# Pairing a minibinder with a strand of FtsZ

The surface this binder covers is an exposed β-strand, a neighboring helix and the loops around them. It belongs to FtsZ, the bacterial cell division protein, here from Arcobacteraceae and possibly just one domain. Every structure and binding outcome below is computed rather than measured.

Target sequence: MKSYIEVNDEDYKYILAKGGRIERILLTFSKDDIADVVFKPIMNDLKQAKGVLINFIIPNEHLNIGDLEKFMIKINEIVPIDTVIIFGVYYDDLKVETFKCDMIISGLPEN

Starting 81-residue minibinder: MKYYFVAYLERAEGELEIERTSGPYATREEAIEEGREEYEELKEDLAEIVAEPGAVLSVTVSGDDDDEFEIEFDPEDEDDD

Structure prediction before any mutation:
């Protein structure tokens, strides 16, 4: 898998060091699903996060920076001002309009 | 001594899949309770998708001791015939 922006082991360590409850979210979706469908289930967790690590996986033949930017703008609007966000962008052999997102949310309140 | 739930949603048709792993929880009972809440939240938030025939919504609870416990929730209108 080729990378455009790489996330390394130190990045994972930093996000996981925030502790607390941890959520790992694997999403497969189309760009038509971005705005409402994918954020509803994770909105409350994002509002309480201390760390967010996001690996985007996009099609080799279609670089869609605009859609990634929209996703990241939304995330930044939701998370607290002190939340650490680290992201990577990787290419894979996907259908042109399919996106994958591997997200770790850390530092959440324990229940 | 640590427990986790995995909530999974797959649309009947289309590309949407959501897999959420949450934890750690101190007890199996806590993980089950939190998993049940997530199941109901997904069912409510994405009601149109979950209601589609052939959609999948499930929650599984696992612990560090490798015991696995699945929380099964049937769709309200499921017909097994």

The binder's second strand runs antiparallel to the target's, with backbone hydrogen bonds from binder E17, E19, T21 and G23 to target T28, L26, R24 and I22, respectively. The binder's first helix lies near target K40, P41 and N111. Each candidate is made from the current lead, the best design so far, and compared with it.

## The pairing strand and its entry loop

Q: Would ordering L16F give me a better binder than the starting design?

A: Yes, the prediction is a better binder. Binder L16, in the loop entering the strand, only grazes target T28, F29, D33 and V37. Phenylalanine rests against target L27, V37 and V38, and binder I18 gains contact with target I25 and P41. The larger ring probably fills a hydrophobic patch between strand and helix. This candidate becomes the current lead.

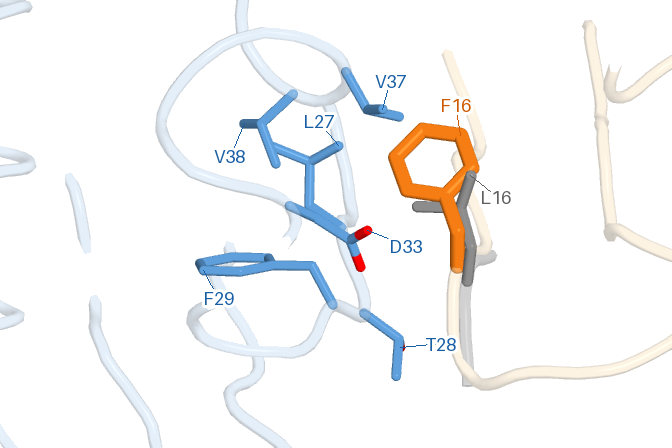
L16F near target L27, V37 and V38, with the old side chain gray, the new one orange and target residues blue. Dashes in these pictures mark polar contacts in a single prediction; the discussion ignores those that don't recur across predictions.

Q: Does the E15K+F16V variant retain less affinity than the current lead?

A: Yes, it is predicted to retain far less. In the lead, binder E15 lightly touches target T28, F29 and T98, while F16 sits in the hydrophobic patch. The variant has no reliable placement on the target. Losing the ring is a plausible cause, but the neighboring charge reversal could also contribute.

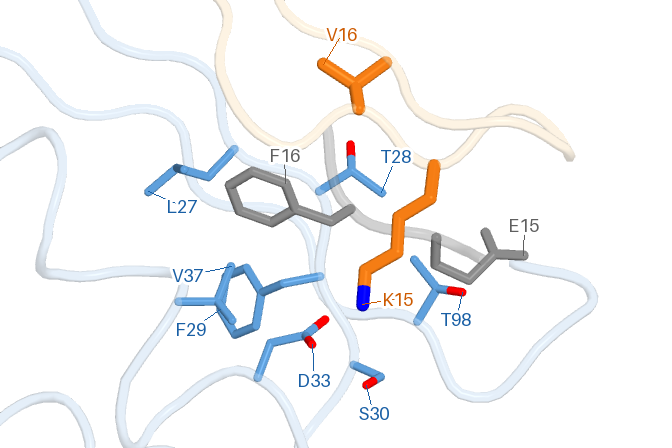
E15K+F16V laid onto the earlier design's pose, near target L27, F29, V37 and T98.

Q: Imagine the current lead changed only by R20V. How would its affinity compare?

A: Predicted affinity is lower. From the pairing strand, binder R20 forms salt bridges with target E23 and D45, hydrogen-bonds to the backbone of P41 and leans on I25. Valine keeps only the I25 contact, suggesting that this acidic spot needs a long, positive side chain.

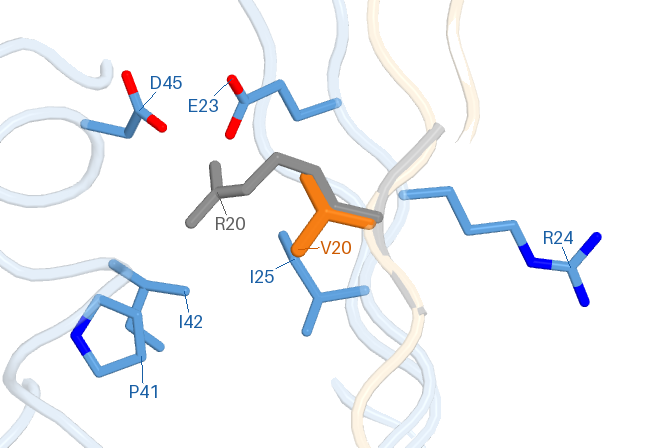
R20V near target E23, I25, P41 and D45.

Q: Would ordering E19K give me a better binder than I have now?

A: No, a far worse one is predicted. Binder E19 pairs with the backbone of target L26 and also lies against that residue. With lysine, no dependable pose emerges. Charge reversal may be responsible, although the glutamate has no salt bridge to the target that would explain this.

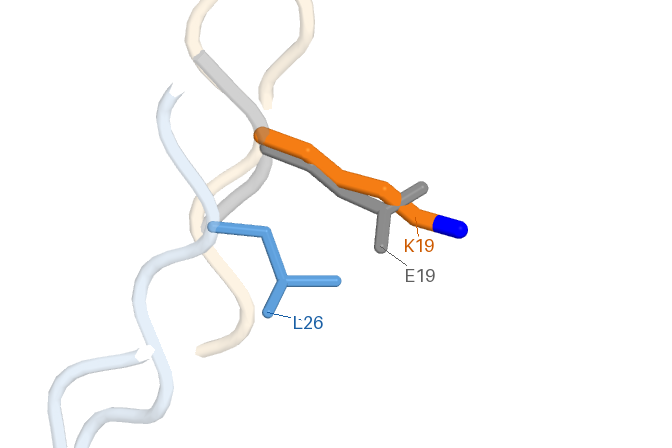
E19K beside target L26.

## The first helix and its flanking loops

Q: Does the E34K variant retain less affinity than the current lead?

A: No, it is predicted to retain about the same. Binder E34, in the first helix, hydrogen-bonds to target N111 and rests against it. Lysine loses the bond but keeps the packing, so neither that bond nor the negative charge seems essential. The lead keeps E34.

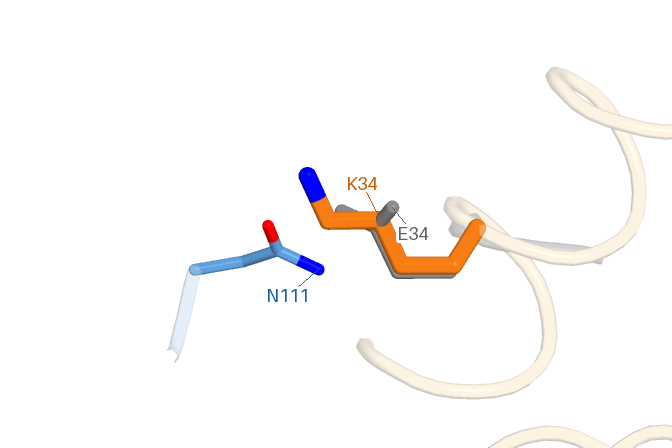
E34K beside target N111.

Q: Imagine a version that differs from the current lead only by Y25A+L46F. How would its affinity compare?

A: It is expected to be lower. Alanine removes the hydrogen bond and packing between binder loop residue Y25 and target N111. In the loop after the first helix, binder F46 touches target V37 and P41, just as leucine does. Elsewhere, binder F16 loses target L27. Either substitution, or both, could be responsible.

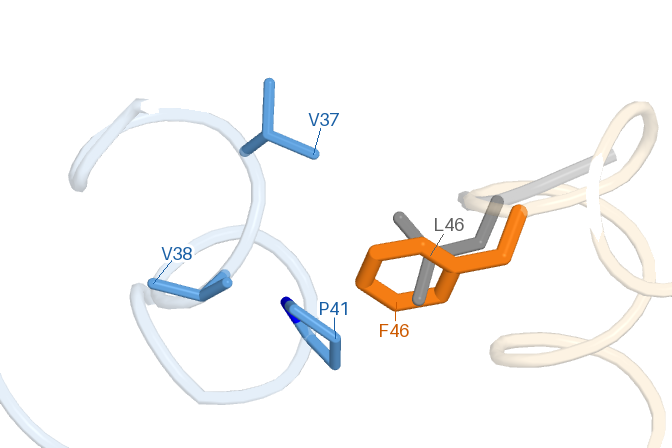
L46F near target V37, V38 and P41.

Q: Would ordering L46T give me a better binder than I have now?

A: No, it is predicted to be worse. Binder L46 covers target V37 and P41, whereas threonine only brushes P41. Binder F16 also loses target L27 and V38, and I18 loses target I25. A short, polar side chain apparently supports this hydrophobic cluster less well.

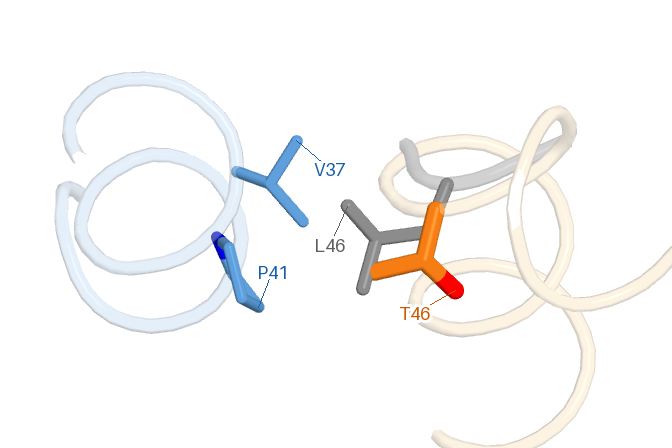
L46T near target V37 and P41.

Q: Does the E41L variant retain less affinity than the current lead?

A: No, it is predicted to hold more. Binder E41, in the first helix, has no steady contact with the target, and leucine just reaches target P41. Binder E17 gains a hydrogen bond to target T28, while F16 loses target L27. These shifts explain little, though removing a charge beside the nonpolar interface, or steadying the helix, may help. The current lead now carries L16F+E41L.

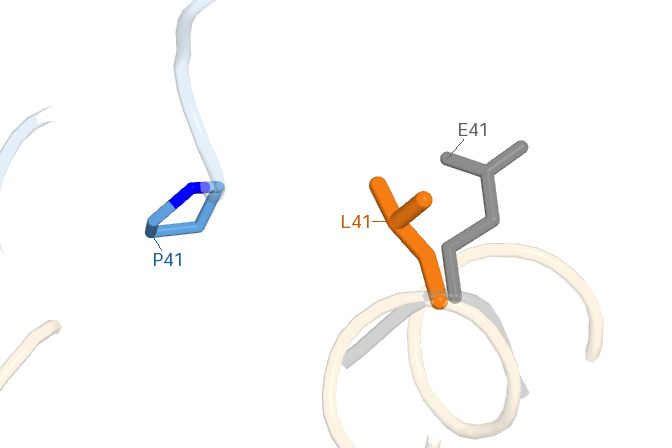
Binder E41L near target P41.

## Along the strand and across to the helix

Q: Imagine the current lead changed only by F16L. How would its affinity compare?

A: Modelled affinity is far lower. The ring of binder F16 lies against target V37 and V38, but the restored leucine merely skims them and their neighbors. Binder I18 also loses target I25. Phenylalanine is thus favored over leucine both with and without E41L.

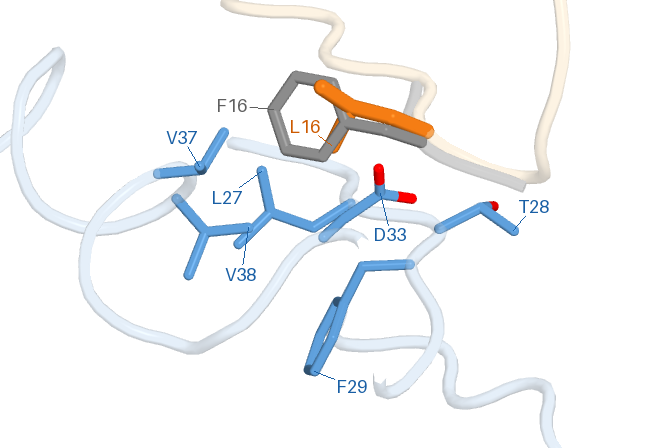
F16L near target L27, V37 and V38.

Q: Would ordering E19N give me a better binder than I have now?

A: No, the prediction is a far worse binder. Asparagine keeps the backbone bond to target L26 but loses glutamate's packing there, and binder F16 and I18 lose target V38 and I25, respectively. Backbone pairing alone appears insufficient. Since the longer lysine also fares badly, glutamate's charge may matter along with its reach.

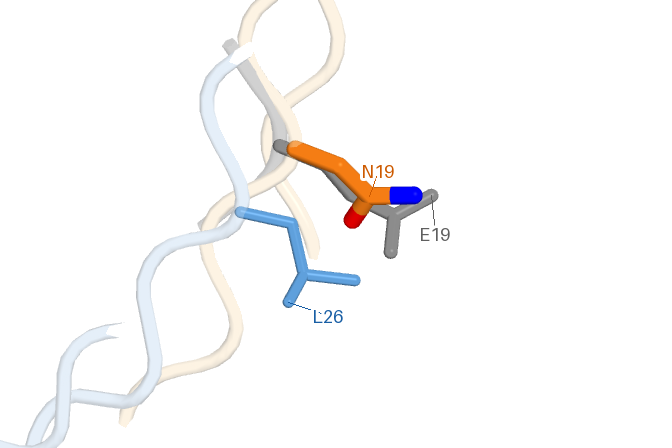
E19N beside target L26.

Q: Does the E34A variant retain less affinity than the current lead?

A: Yes, it is predicted to retain less. Alanine gives up both the hydrogen bond and the packing that binder E34 makes with target N111. Given the earlier tolerance of lysine, the likely need is a side chain long enough to reach N111, whatever its charge.

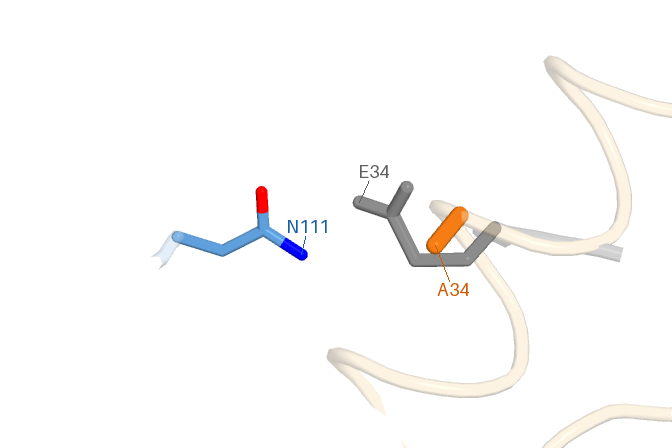
E34A near target N111.

Q: Imagine a version that differs from the current lead only by F16M. How would its affinity compare?

A: It is computed to be far lower. Methionine keeps phenylalanine's contact with target V37 but loses V38, and binder I18 comes away from target I25 and P41. A new salt bridge from binder R11 to target D33 does not compensate. Hydrophobicity alone seems insufficient here, which points to the ring's broad, rigid shape.

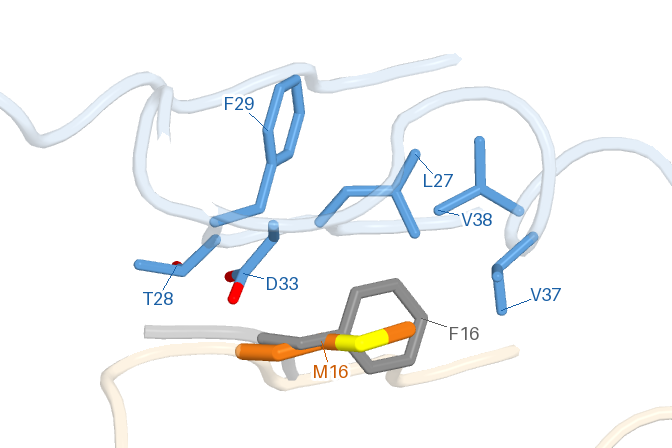
F16M near target L27, V37 and V38.

Q: Would ordering R20H give me a better binder than I have now?

A: No, a far worse binder is expected. Histidine hydrogen-bonds to target E23 and touches I25, but arginine's salt bridges to target E23 and D45 disappear, as does its bond to the P41 backbone. Shorter and mostly neutral, histidine, like valine, probably cannot span the two acids.

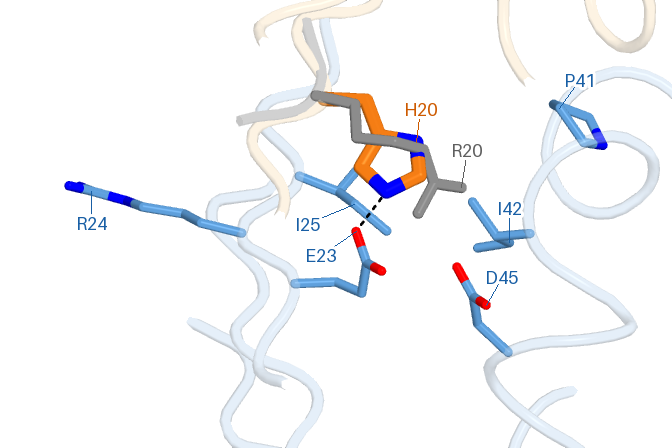
R20H near target E23, I25, P41 and D45.

## Around the target's helix

Q: Does the L46E variant retain less affinity than the current lead?

A: Yes, far less is predicted. Binder L46 now rests against target V37, K40 and P41, all of which glutamate only grazes, forming no salt bridge with K40. Elsewhere, binder R20 comes close to the like-charged target R21. Together with the threonine result, this suggests that position 46 needs nonpolar bulk.

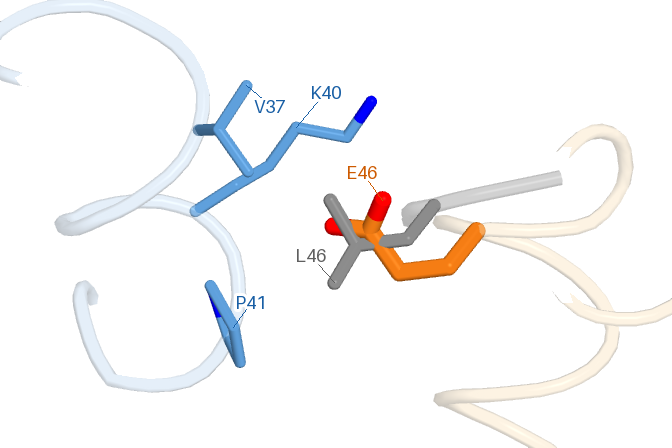
L46E near target V37, K40 and P41.

Q: Imagine the current lead changed only by L42Y. How would its affinity compare?

A: Predicted affinity is far lower. Binder L42, in the first helix, has only a glancing contact with target P41. Tyrosine makes a fuller one, but binder F16 loses target V38. The contacts hardly account for so large a drop, though the bulky ring may disturb the binder's own packing.

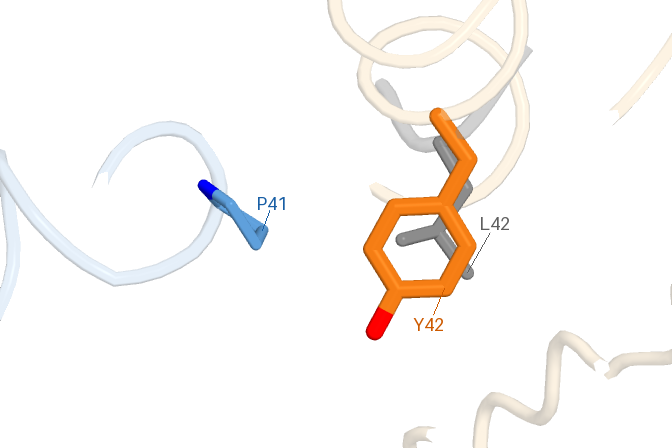
L42Y beside target P41.

Q: Would ordering E15P+D45L give me a better binder than I have now?

A: Yes, a better binder is predicted. In this lead, binder E15 forms a salt bridge with target K95 and touches T98, whereas proline settles against target F29 and S30. Binder D45, in the first helix, rests on target K40, while leucine lightly brushes K40 and P41. Binder F16 regains target L27, although E17 loses its additional hydrogen bond to target T28. Proline may stiffen the loop, and leucine removes another charge near the nonpolar cluster, but neither can be credited alone. Both substitutions are carried forward.

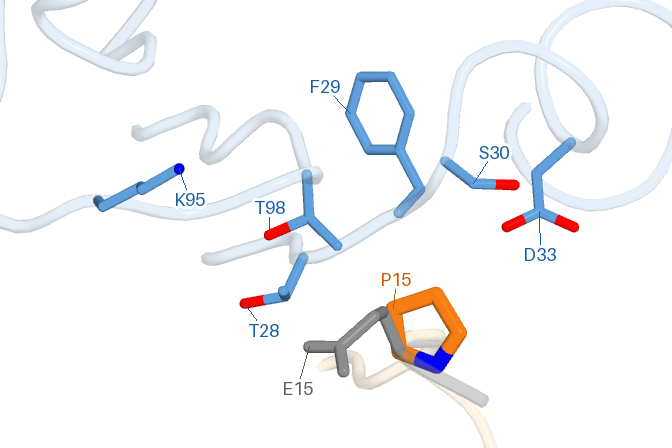
E15P near target F29, S30, K95 and T98.

## What this target wants

The best design overall carries E15P+L16F+E41L+D45L. It is predicted to bind far better than the starting design, with a confidently modelled interface.

Final sequence: MKYYFVAYLERAEGPFEIERTSGPYATREEAIEEGREEYELLKELLAEIVAEPGAVLSVTVSGDDDDEFEIEFDPEDEDDD

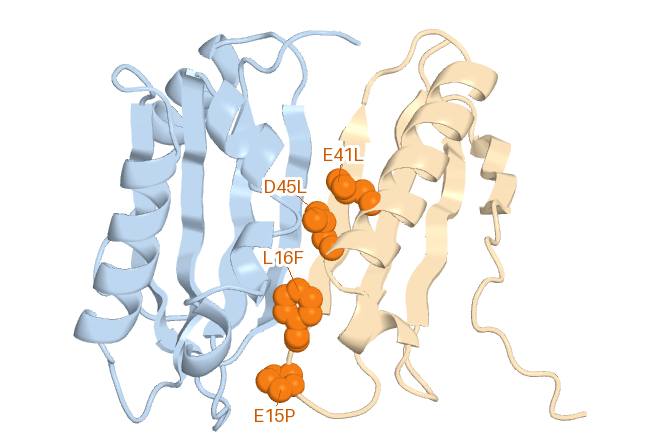
The final complex, with the target pale blue, the binder pale orange and side chains that differ from the start as orange spheres.

The predictions favor a binder strand paired with the target's through binder E17, E19 and T21, with a hydrophobic cluster alongside. Phenylalanine at binder position 16 covers target L27, V37 and V38, supported by binder I18 against target I25, L27 and P41, and binder I49 against target V37. Binder position 20 favors arginine, bridging target E23 and D45, and position 19 favors glutamate against target L26.

Around that core, the predictions prefer leucine at binder positions 41, 42 and 46, a long side chain at 34, and proline at 15 together with leucine at 45. They argue against smaller or more flexible replacements for binder F16, shorter neutral residues at 20, lysine or asparagine at 19, polar residues at 46, alanine at 34 and tyrosine at 42.